Side-chain changes in a minibinder designed against CheD

The starting design was an 88-residue minibinder that sat mainly against the strands and adjoining loops of its target, the probable chemoreceptor glutamine deamidase CheD from Cereibacter sphaeroides. All structures and binding outcomes described here were computed, not measured.

Target sequence: MTRCDDRPSASQISITHVTQGSCVASASPNEVYATILGSCICTCMCDPVAGVGGMNHFLLPSADVEDAQHLRYGSHAMELLINALLKLGAARQRIEAKIFGGAMMTPQLGAIGQANAAFARRYLRDEGIRCTAHSLGGNRARRIRFWPKTGRVQQMFLGSEDVVPNEQPQFRLQGGAGDVTFFDRHNNAEMPDPIKEPR

Starting binder sequence: NEDVYFNLYPYGYLRMTGSTYERFRRRLKKGGIDSVAEFIELVIDVKSIKNPQEFLLKISKMDDKEFLEAVKEVIKKAAKRDWREIDQ

The binder's Tyr9, Pro10 and Tyr11 covered a patch that included target His17, Ile36, Val163 and Pro165. From binder helix 2, Glu41 formed a salt bridge with target Arg143, and Asp45 with Arg143 and Arg145. The binder's C-terminal loop ran alongside the target strand spanning Arg152 to Met156.

Round 1. Tyr13Asp/Ile86Val was predicted to strengthen binding and became the incumbent, the design on which further changes were made. In strand 2, Tyr13 had rested against target Met191 and Pro192, whereas aspartate found no lasting partner. In the C-terminal loop, the smaller Val86 kept the nonpolar contact with target Phe100 and Val153 and the backbone hydrogen bond to Val153, but lost Lys98 and Gln155. The pose also shifted, and neither change could be credited alone.

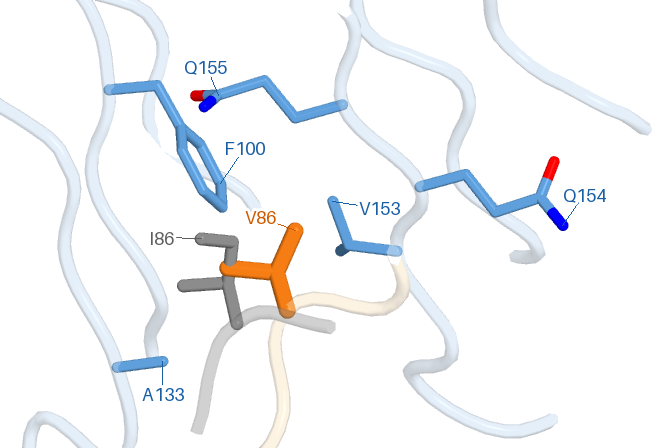
Ile86Val near target Phe100 and Val153, with the old side chain in gray, the new one in orange and target residues in blue. The close-ups each come from a single predicted structure, whose polar contacts are dashed; a bond that most other predictions lack is treated as absent in the text.

Round 2. With Arg81Trp, predicted affinity was far lower, and the incumbent stood. Arg81, in the C-terminal loop, had lain against target Met156 and formed a salt bridge with Asp162. The variant could not be placed reliably on the target, possibly because a bulky, neutral ring cannot replace that charge pairing.

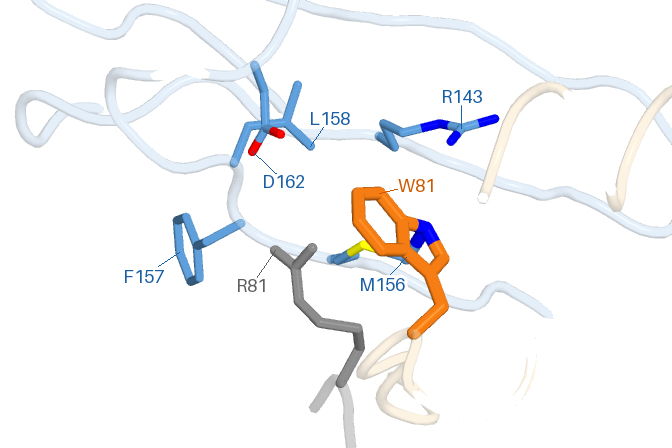
Arg81Trp with target Met156, Phe157, Leu158 and Asp162.

Round 3. Glu41Asp made the modelled interaction slightly stronger and was carried forward. The shorter acid on helix 2 gave up a hydrogen bond to target His17, stayed against Ile15, and now paired with Arg145 as well as Arg143. Binder Ser35 also gained a hydrogen bond to the backbone of target Ile13. Engaging both arginines may have narrowly outweighed the loss.

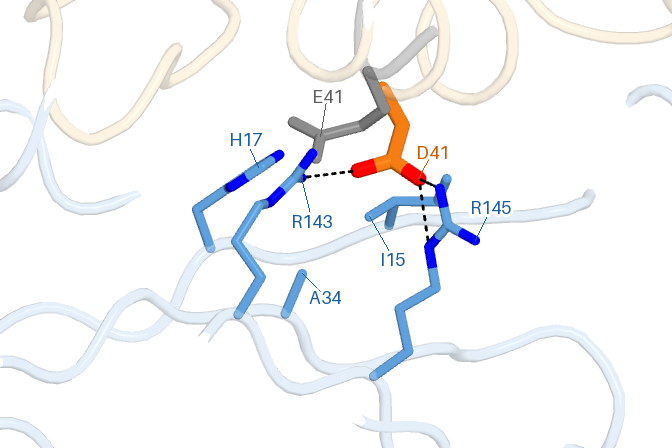
Glu41Asp among target Ile15, His17, Arg143 and Arg145.

Round 4. Asp13Tyr/Asp41Glu was predicted to weaken binding and was not kept. Glu41 again traded target Arg145 for His17. In a shifted pose, Tyr13 met target Met191 and Pro194 and made a backbone hydrogen bond with Phe183, where aspartate had only grazed Arg185. The drop exceeded the slight gain of round 3, suggesting that tyrosine at position 13 carried a cost despite its added contacts.

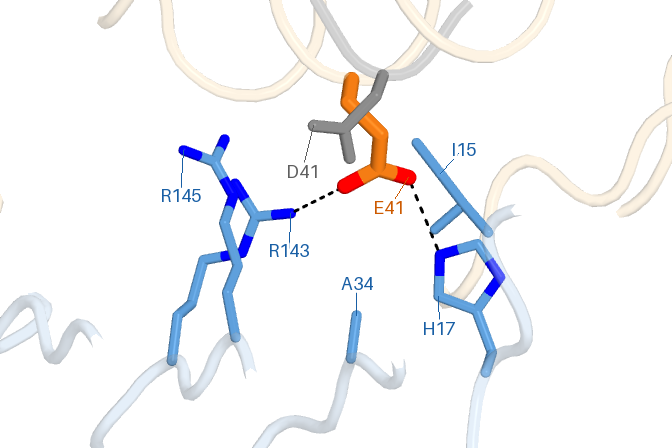
Asp41Glu among target Ile15, His17, Arg143 and Arg145.

Round 5. Val86Ile left predicted affinity essentially unchanged, so the incumbent retained valine. Isoleucine recovered the contact with target Gln155 and the backbone hydrogen bond to Lys98, while binder Asp41 lost its salt bridge to target Arg143. Either branched side chain appeared to suit the nonpolar surface at target Phe100 and Val153, which pointed indirectly to Tyr13Asp as the source of the gain in round 1.

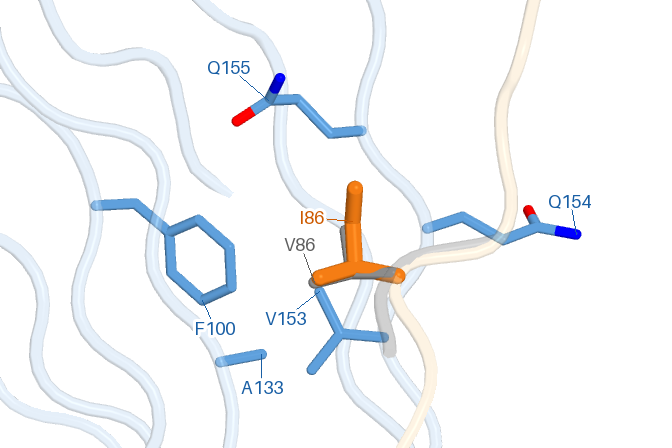
Val86Ile beside target Phe100, Val153 and Gln155.

Round 6. Pro10Leu probably weakened the modelled interaction and was set aside. Leucine at this loop position touched the same target residues as proline: Ile36, Val163, Val164 and Pro165. The neighbouring binder Tyr9, however, came away from target Thr19 and Pro165. Proline restricts the backbone and may have helped hold the loop in shape.

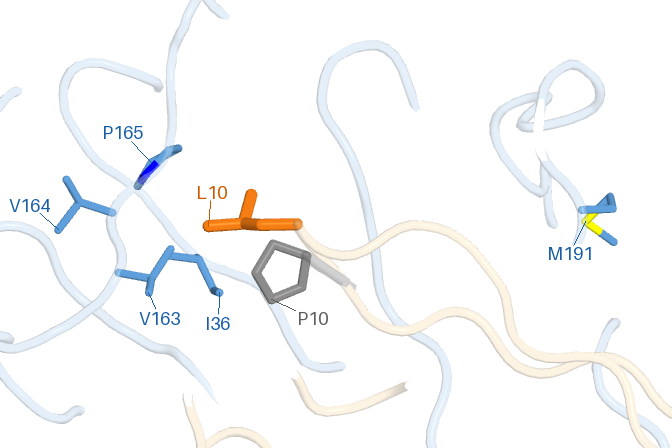
Pro10Leu with target Ile36, Val163, Val164 and Pro165.

Round 7. With Ala37Asp, predicted affinity was far higher, and the variant became the incumbent. Alanine, on helix 2, had only brushed target Ile13 and Ile15. Aspartate formed a salt bridge with target Arg3, lay against Ser14 and Ile15, and hydrogen-bonded to the Ile15 backbone. Binder Glu38 also gained contact with target Ile13. The carboxylate seemed to engage polar partners that a methyl group had left unused.

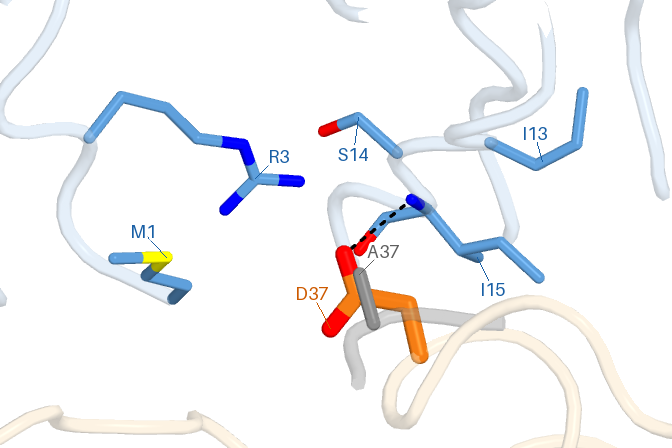
Ala37Asp with target Arg3, Ile13, Ser14 and Ile15.

Round 8. Asp45Tyr was predicted to weaken binding greatly, and the incumbent was retained. Asp45, further along helix 2, had paired with target Arg143 and Arg145, whereas the tyrosine variant had no dependable placement. A large, uncharged ring presumably could not substitute for an acid facing this positive patch.

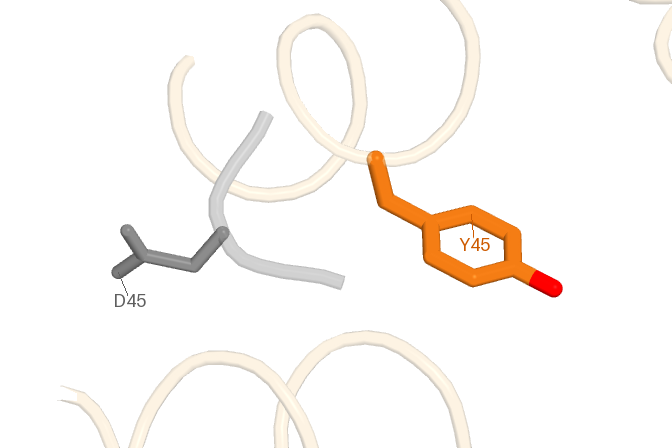
Asp45Tyr, with the old binder laid onto the new pose and no target residue near enough to be drawn.

Round 9. After Arg84Gln the modelled interaction was slightly weaker, so arginine stayed. Both residues bonded from the C-terminal loop to target Gln155 through backbone atoms alone. Binder Glu38 lost its contact with target Ile13, but nothing at the changed position explained the small decline.

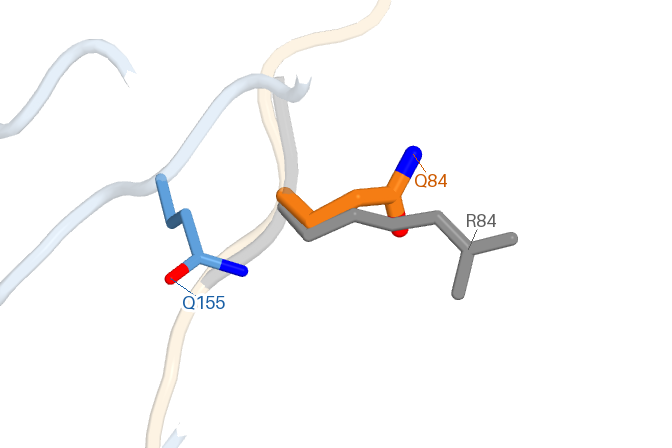
Arg84Gln beside target Gln155.

Round 10. Trp83Leu lowered predicted affinity sharply and was discarded. From the C-terminal loop, tryptophan had spread across target Arg143, Ile144 and Arg145 on one strand and Gln154, Gln155 and Met156 on another. Leucine reached only Gln154 and Met156 of the target. Hydrophobicity alone thus seemed insufficient, and the broad, flat indole was probably needed to span the strands.

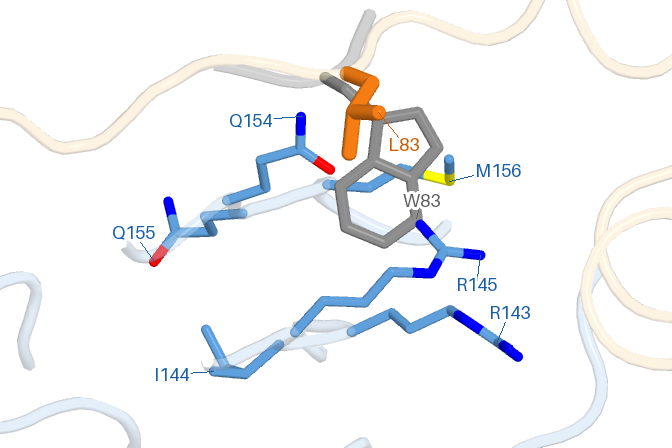
Trp83Leu with target Arg143 to Arg145 and Gln154 to Met156.

Round 11. Glu2Asn/Tyr9Phe gave a weaker modelled interaction, leaving the incumbent in place. Binder position 2, in the N-terminal loop, had no persistent target contact before or after. Phe9 preserved the contacts with target His17, Thr19, Ile36 and Pro165 but no longer reached His57. The missing hydroxyl was a plausible cause, although its effect could not be separated from the loss of charge at position 2.

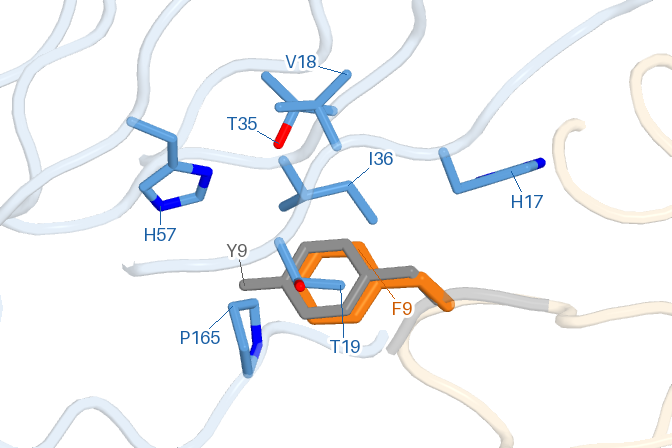
Tyr9Phe among target His17, Thr19, Ile36, His57 and Pro165.

Round 12. Tyr9Asn was predicted to weaken binding and was not adopted. Of the target residues around the tyrosine, the small polar amide retained only His17. The pose shifted, and binder Asp37 and Glu38 lost contact with target Ser14 and Ile13, respectively. This loop position appeared to need a larger side chain to cover the nonpolar Ile36 and Pro165 of the target.

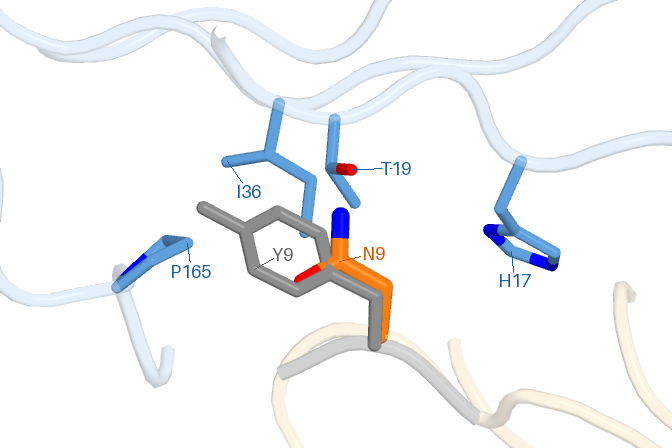
Tyr9Asn with target His17, Thr19, Ile36 and Pro165, the old binder laid onto the new pose.

Round 13. Asn7Tyr made no appreciable difference to predicted affinity, and the incumbent remained. Asparagine, in strand 1, had only skimmed target His17 and Thr19. Tyrosine contacted target Thr19 and Lys196, hydrogen-bonded to the latter, and made a backbone hydrogen bond with His17. Binder Tyr9 meanwhile gained target Thr35 but lost His57, so gains and losses may have cancelled.

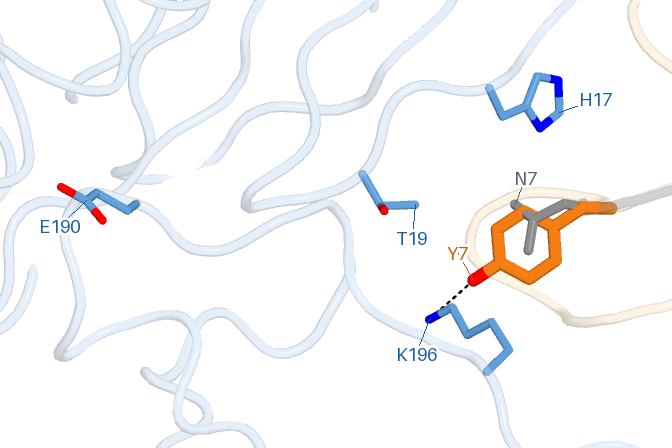
Asn7Tyr with target His17, Thr19 and Lys196.

Round 14. Arg81Lys made the modelled interaction far weaker and was not carried forward. Lysine still lay against target Met156 but, despite its positive charge, formed no salt bridge with Asp162. Binder Asp37 also lost its hydrogen bond to the backbone of target Ile15. Together with round 2, this suggested that the loop position depended on arginine's reach and forked guanidinium group.

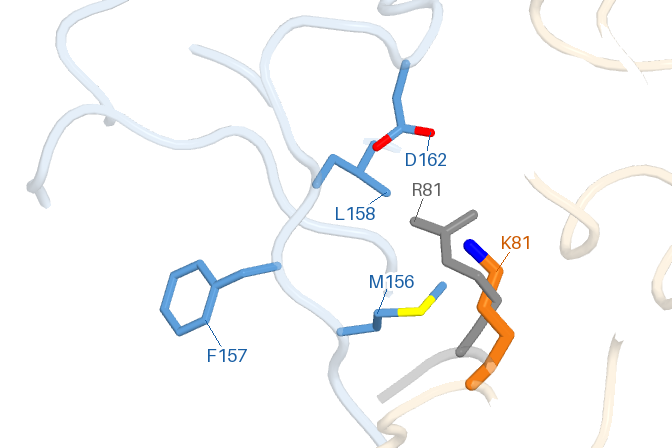
Arg81Lys with target Met156, Phe157, Leu158 and Asp162.

The best design overall was that of round 7, carrying Tyr13Asp/Ala37Asp/Glu41Asp/Ile86Val. Its predicted affinity was far higher than that of the starting design, and its interface was modelled with moderate confidence.

Final binder sequence: NEDVYFNLYPYGDLRMTGSTYERFRRRLKKGGIDSVDEFIDLVIDVKSIKNPQEFLLKISKMDDKEFLEAVKEVIKKAAKRDWREVDQ

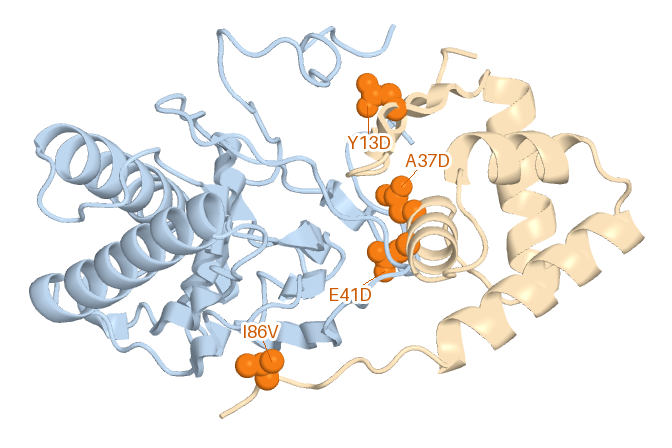
The whole final complex, with the target in pale blue, the binder in pale orange and the side chains that differ from the start as orange spheres.

Against CheD, the predictions favored an acidic face on binder helix 2: aspartate at position 37 for target Arg3 and the Ile15 backbone, and at 41 and 45 for target Arg143 and Arg145. The preference over glutamate at 41 was slight. In the binder's C-terminal loop, they favored arginine at 81 to reach target Asp162, tryptophan at 83 to span the target strands and, mildly, arginine at 84, while valine and isoleucine served about equally at 86. Near target Ile36 and Pro165, they preferred tyrosine at binder position 9 and probably proline at 10; support for aspartate at 13 was only indirect. They argued against small replacements for the aromatic residues at 9 and 83, bulky neutral rings at the charged positions 45 and 81, and even the seemingly conservative lysine at 81.